Engineer: What surface does the binder cover?

Analyst: A mostly helical face of an Acinetobacter tetratricopeptide repeat protein, where aromatic and aliphatic side chains lie among charged ones. All structures and binding outcomes here are predictions, untested by experiment.

Engineer: The target sequence is: MFKIHNLFDKFHLLVSDDQLPIQSTEAMDEFLEAQHYQDLLQQHPEQTLEYNYQRNALWNYLSAASRGYPEAQYQLALCYLHGQLGLKQDITQAKKWLELAASHGHLSAQQVLDHQFQQSYFS

The starting design, a 64-residue minibinder, is: DREAILEVLEEFVEAAKESGEDVNDFFEGIMAARSQFPSSDSEFREEFDKYFDAFYQILRKKNQ

Structure prediction before any mutation:
């Protein structure tokens, strides 16, 4: 149990001081790829392809969101909020990603924070 | 150091298999490591794809 926390702390020492640029063409391409796989899920409900489309969509959203792409952060947050792409619903993770997206100026993310979490307007 | 990062990722996969804990923290770790390298490093990206697939399988199993 505590082994996981120690590994996570060790990992942060290896990578936490350097970050990629927030907005790169790579992040936009990954976001668009994630959108593509989500569209495939809606257009082709074959169960044999569902696993791969969900995995690939999530992979690209996570990657783009980690690079700082606000629309990907917003979409990832919605996936956590609604338990999509194989994720279990996780309100804490959803709020985290919404706050990141809103901090980068994403208006819809701020609106969800205000309505779903009753934040920022009452402080 | 690429090799140190990959070694820790292998430890994350083994820990996730053993602990049954929430794998979202492991996703954060994988993505943080990946973001340290440009997408043009195709060999390193293939290694991350393997680790992500392993974590995603664990995630899907634990959620269902």

Each step alters the best design so far, the parent. What does glutamine in place of the binder's Glu28 do?

Analyst: Glu28 forms a salt bridge with target Lys96. Computed binding stays about level, so the parent stands. Glutamine hydrogen-bonds to the same lysine, suggesting the charge is dispensable.

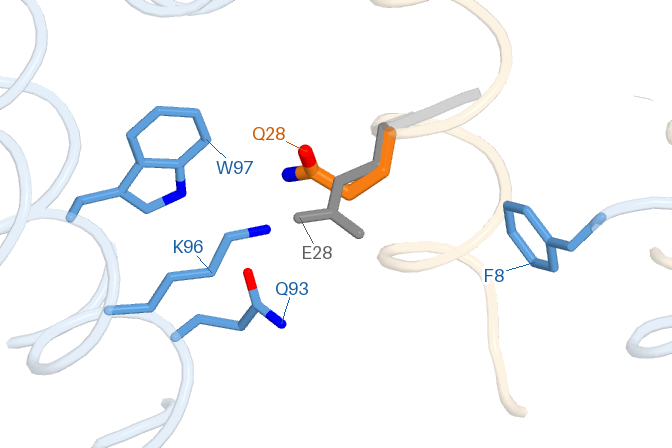
Glutamine in place of Glu28 near Lys96 and Trp97, with the old side chain gray, the new one orange and target residues blue. In every panel, a dashed line is a polar contact in that particular model; the discussion ignores those that don't recur across predictions.

Engineer: And aspartate in place of Asn63, in the third helix?

Analyst: Asn63 hydrogen-bonds to the backbone of target Gly86 and touches Lys88. Predicted affinity hardly moves, and asparagine stays. Aspartate bonds to that lysine's backbone instead, apparently an even trade.

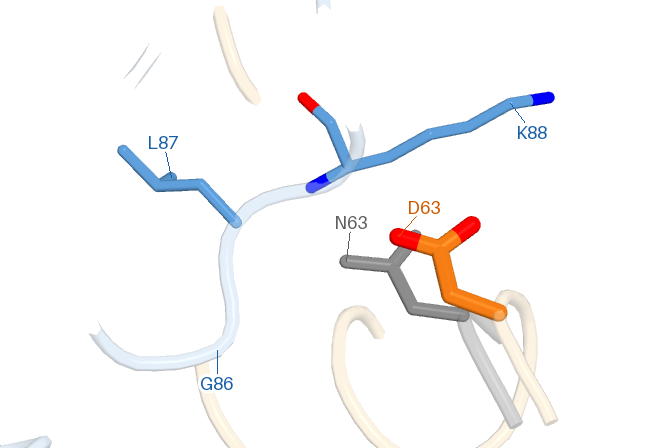
Aspartate in place of Asn63, beside target Gly86, Leu87 and Lys88.

Engineer: What about methionine in place of both Glu21 and Phe37, with arginine in place of Asp53?

Analyst: On the target, Glu21 touches Met1 and Ile4, Phe37 grazes Arg67, and Asp53 pairs with Arg55. The variant is predicted to bind far more weakly and is dropped. It has no reliable placement. Turning a salt bridge into facing positive charges could be responsible, though no change is isolated.

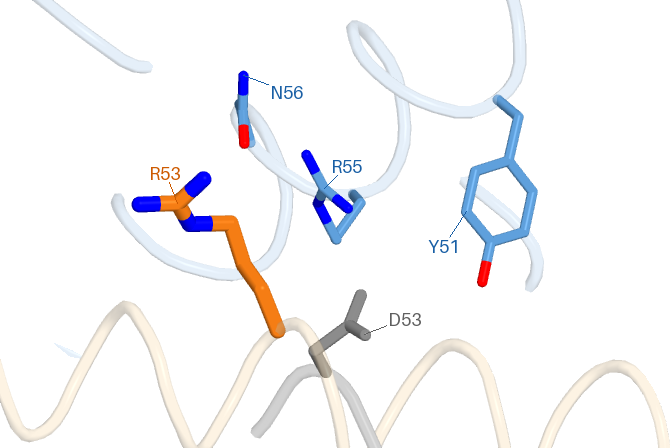
Arginine in place of Asp53 near target Arg55, laid onto the parent's pose.

Engineer: Alanine in place of Met31, in the second helix?

Analyst: Met31 rests against target Trp59, Leu62 and Ser63. The change is expected to enhance affinity and is carried forward. Alanine touches only that leucine, while the binder's Ile30 reaches the tryptophan. Less bulk may let the helix settle better.

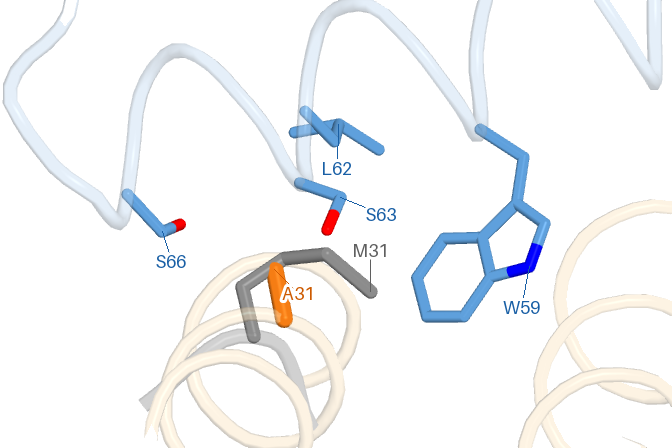
Alanine in place of Met31, with target Trp59, Leu62 and Ser63.

Engineer: Valine in place of Ser35?

Analyst: Ser35 contacts target Ser66 and Arg67, bonding to the latter through its own backbone. Computed binding is much the same, so serine remains. Valine adds contact with target Ser63 but loses the hydrogen bond, which may cancel out.

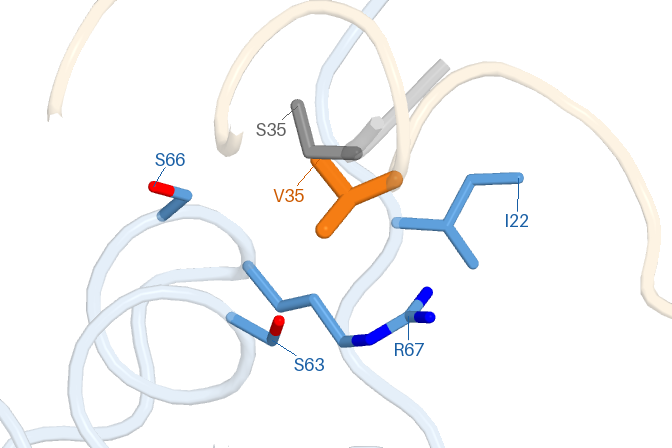
Valine in place of Ser35, facing target Ser63, Ser66 and Arg67.

Engineer: Tyrosine in place of Phe37, in the loop?

Analyst: Phe37 only brushes target Ile22 and Arg67. Predicted affinity holds steady, and the parent is unchanged. Tyrosine merely skims that isoleucine, so its hydroxyl seems to add little here.

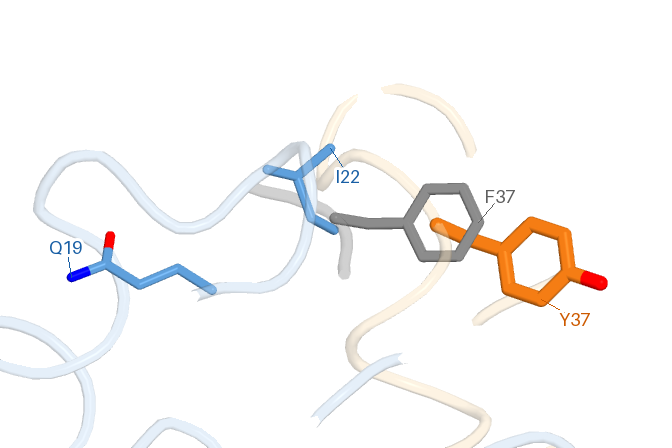
Tyrosine in place of Phe37, near target Gln19 and Ile22.

Engineer: Suppose we have phenylalanine in place of Val8, methionine in place of Phe27, leucine in place of Ser35 and glutamate in place of Tyr56.

Analyst: On the target, Val8 meets Lys10 and Phe11, Phe27 meets Leu62, and Ser35 meets Ser66 and Arg67. Tyr56 lies against target Tyr51, Gln54, Arg55 and Leu58 and bonds to Leu85's backbone. Computed binding goes down sharply, and the set is discarded. No dependable pose emerges. Losing the tyrosine's broad packing is one possible cause among several.

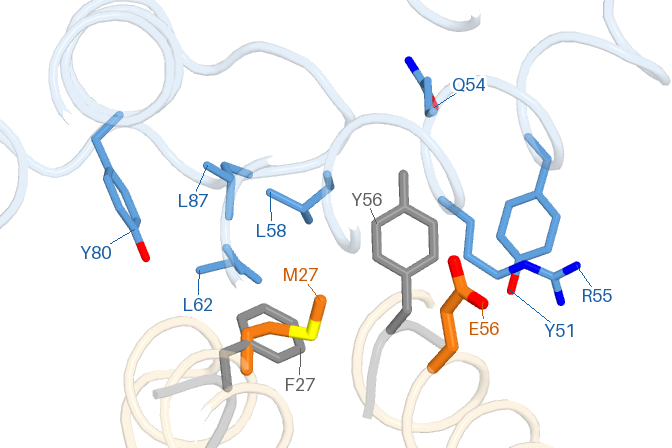
Glutamate in place of Tyr56 and methionine in place of Phe27, with target Tyr51, Arg55, Leu58 and Leu62.

Engineer: How about histidine in place of Ala15, glutamate in place of Ala33, and leucine in place of both Gln36 and Phe52?

Analyst: On the target, Ala15 grazes Ile4 and Leu7, Ala33 touches Phe11, Gln36 touches Val15 and Gln19, and Phe52 spans Arg55, Leu58, Trp59 and Leu62. The combination is expected to reduce affinity and is set aside. His15 packs against target Ile4, Glu33 bonds to target His12 and Leu36 reaches target Ile22, but Leu52 keeps only the tryptophan. That loss may outweigh the gains.

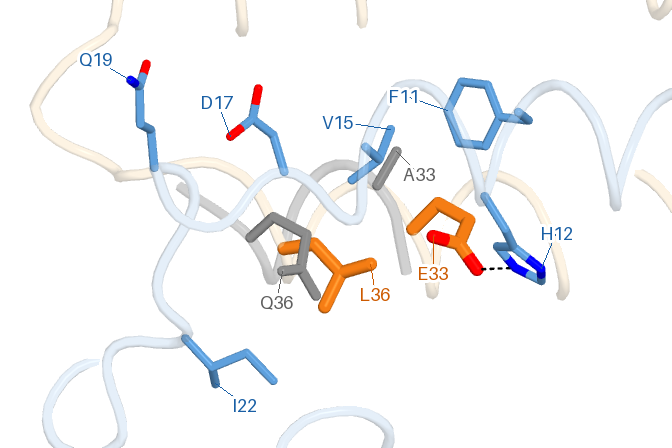
Leucine in place of Gln36 and glutamate in place of Ala33, near target Phe11, His12, Val15 and Ile22.

Engineer: Glutamine in place of Asn24?

Analyst: Asn24 hydrogen-bonds to target Tyr80 and Asp90 and touches Gln93. This design is predicted to bind more tightly and becomes the parent. Glutamine lies against target Leu87 and Lys88, bonding to the lysine's backbone. Its extra length probably suits that loop.

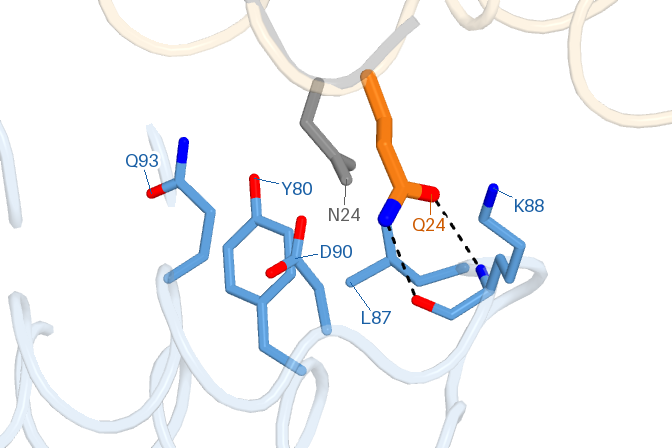
Glutamine in place of Asn24, among target Tyr80, Leu87, Lys88 and Asp90.

Engineer: Now lysine in place of Asp22, glutamate in place of Gly29 and valine in place of Ser35?

Analyst: Asp22 pairs with target Lys88, Gly29 scarcely reaches target Phe11, and Ser35 contacts target Arg67. Computed binding goes up, and all three are kept. Lys22 forms a salt bridge with target Asp90, Glu29 packs against target Phe8 and Phe11 and bonds to His12, and Val35 covers target Ser63, Ser66 and Arg67. Valine alone was neutral earlier, so the other changes may matter more.

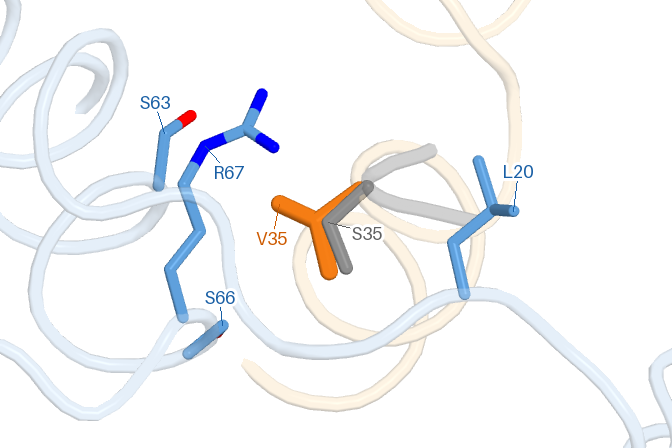
Valine in place of Ser35, alongside target Ser63, Ser66 and Arg67.

Engineer: Histidine in place of Arg34?

Analyst: Arg34 lies on target Trp59, close to the like-charged Arg67. Computed binding goes down, so arginine stays. Histidine still touches the tryptophan and adds target Ser63, but the binder's Ala31 loses its contact with that ring. The long arginine may support local packing better.

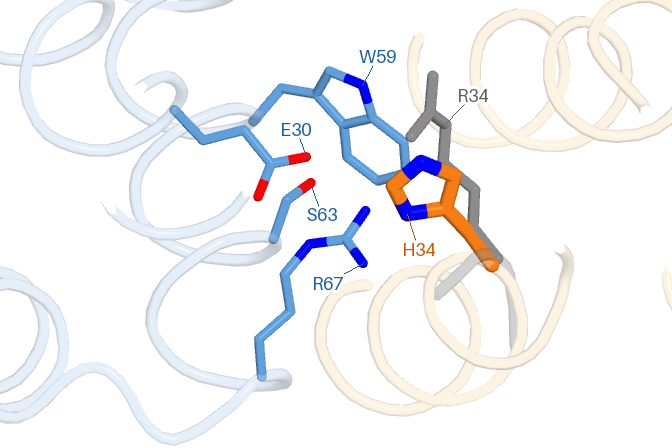
Histidine in place of Arg34, with target Glu30, Trp59, Ser63 and Arg67.

Engineer: Tyrosine in place of Phe48?

Analyst: Phe48 makes only glancing contact with target Phe11 and Trp59. The change is expected to reduce affinity greatly and is rejected. Tyrosine still grazes the phenylalanine, so its direct contacts don't explain the drop. A hydroxyl might disturb the binder's own packing.

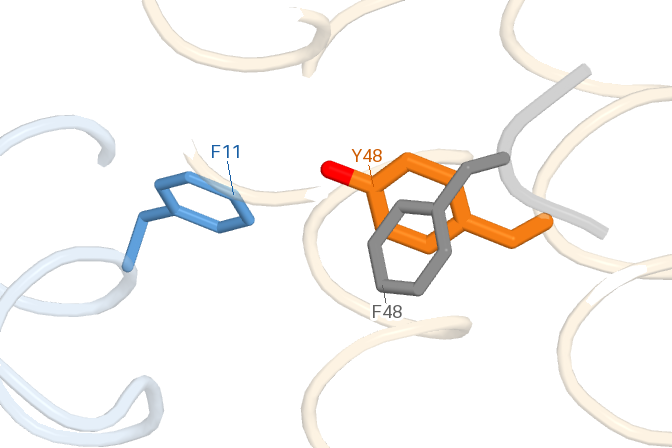
Tyrosine in place of Phe48, near target Phe11.

Engineer: Leucine in place of Phe12, in the first helix?

Analyst: The binder's Phe12 packs against target Leu7, Phe8 and Phe11. Predicted binding is essentially unchanged, and the parent stands. Leucine retains the first two contacts, so a ring appears unnecessary.

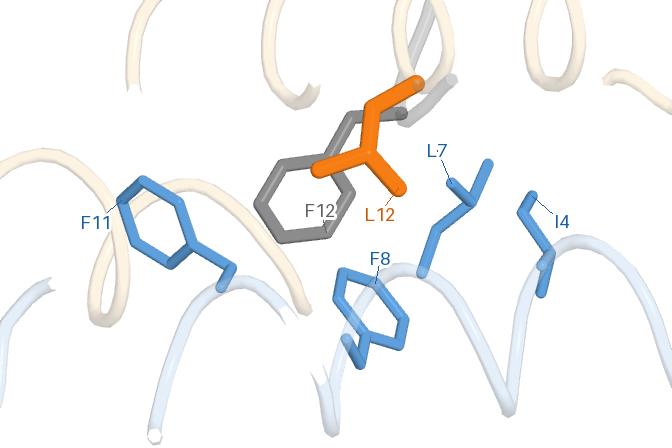
Leucine in place of Phe12, by target Leu7, Phe8 and Phe11.

Engineer: What of isoleucine in place of Phe12, glutamine in place of Glu28, tyrosine in place of Phe37 and arginine in place of Asp49?

Analyst: Phe12 has those same partners, and Phe37 has no stable one. Glu28 engages target Tyr80, Lys96 and Trp97, and Asp49 bonds to target Trp59. Together the changes are expected to enhance affinity, giving a new parent. Ile12 holds target Leu7 and Phe8, Gln28 keeps target Lys96 and Trp97, and Tyr37 bonds to target Asp18. Arg49 lies on target Trp59 and bonds to Asn56, despite nearby Arg55. The new hydrogen bonds may help, but no single change can take the credit.

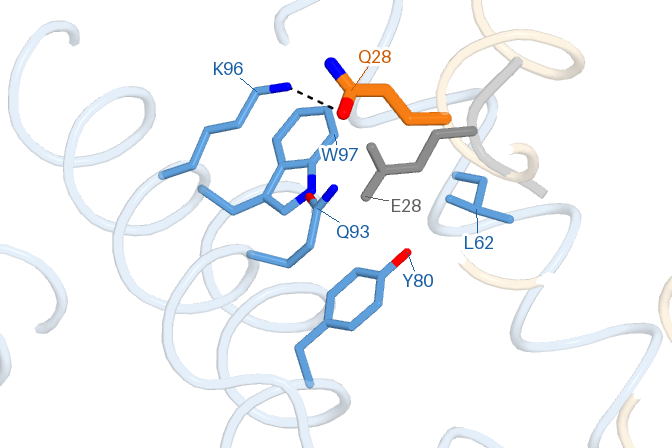
Glutamine in place of Glu28, with target Tyr80, Lys96 and Trp97.

Engineer: Then methionine in place of both Leu9 and Arg45, lysine in place of Phe26 and serine in place of Tyr56?

Analyst: On the target, Leu9 touches Phe11, Phe26 touches Phe8 and Phe11, Arg45 pairs with Glu26, and Tyr56 contacts Tyr51, Arg55, Leu58 and Leu85. Computed binding goes down steeply, and none is kept. The binding arrangement becomes uncertain. Removing aromatic packing and a salt bridge together plausibly costs too much.

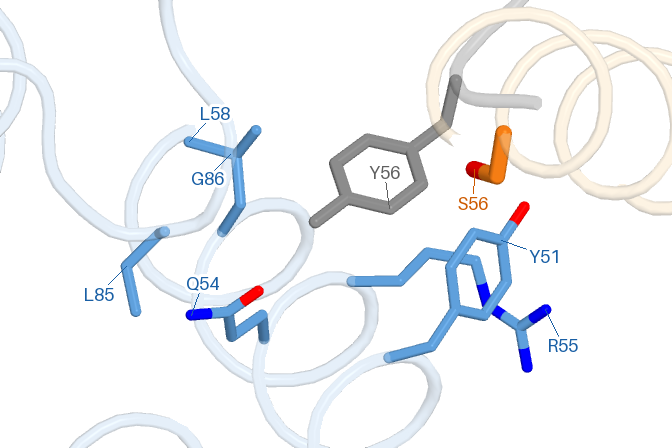
Serine in place of Tyr56 near target Tyr51, Arg55 and Leu58, laid onto the parent's pose.

Engineer: Leucine in place of Phe52, by itself?

Analyst: Phe52 sits against target Leu58, Trp59 and Leu62. The variant is predicted to bind much more weakly, so phenylalanine stays. Leucine again reaches only the tryptophan, and seems too small to span this hydrophobic patch.

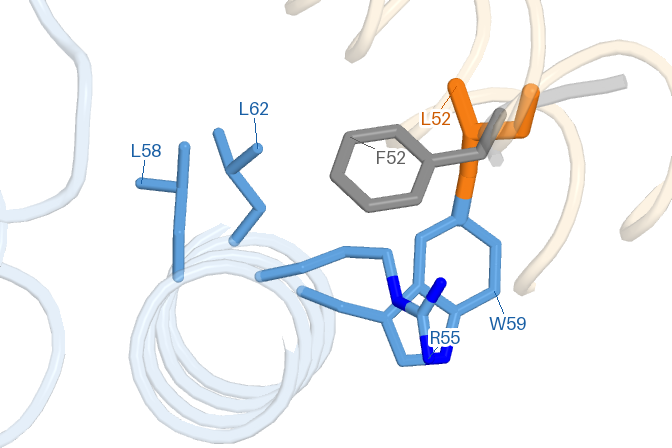
Leucine in place of Phe52, facing target Leu58, Trp59 and Leu62.

Engineer: Alanine in place of Phe48?

Analyst: In this parent, Phe48 packs against target Phe11. Predicted affinity falls heavily, and the change is dropped. Alanine loses that contact and just brushes target Trp59. Since tyrosine also fares badly, the site probably needs a large, wholly nonpolar side chain.

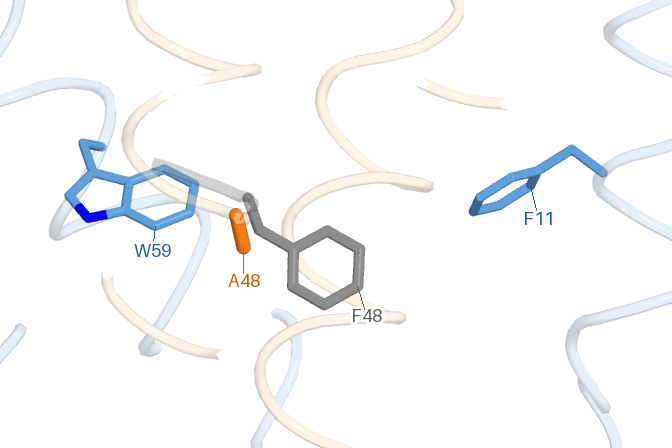
Alanine in place of Phe48, with target Phe11 and Trp59.

Engineer: Which design is best overall?

Analyst: The current parent, predicted to bind far more tightly than the start, with a confidently modelled interface: DREAILEVLEEIVEAAKESGEKVQDFFQEIAAARVQYPSSDSEFREEFRKYFDAFYQILRKKNQ

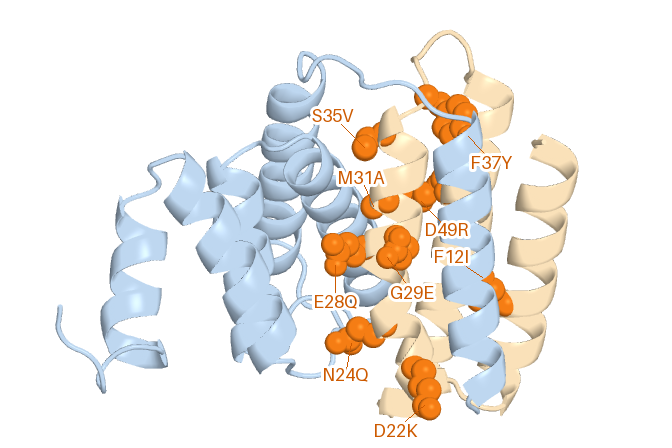
The final complex, with the target pale blue, the binder pale orange and side chains that differ from the start as orange spheres.

Engineer: So what does this target want from a binder?

Analyst: The predictions favor hydrophobic cover of two target patches, one around Leu7, Phe8 and Phe11, the other around Leu58, Trp59 and Leu62. On the binder, that means phenylalanine at 48 and 52 and small alanine at 31, while 12 accepts an aliphatic side chain. Phe26, Phe27 and Tyr56 also appear to carry the interface, though they are only changed in groups.

Around those patches, the predictions favor glutamine at binder position 24 and arginine at 34. Lys22, Glu29, Tyr37 and Arg49 have support only in combination, and positions 28, 35 and 63 tolerate the modest swaps tried alone. Avoid shrinking Phe48 or Phe52 or adding a hydroxyl at 48, and be wary of replacing Tyr56 or reversing the charge of Asp53 opposite the target's Arg55.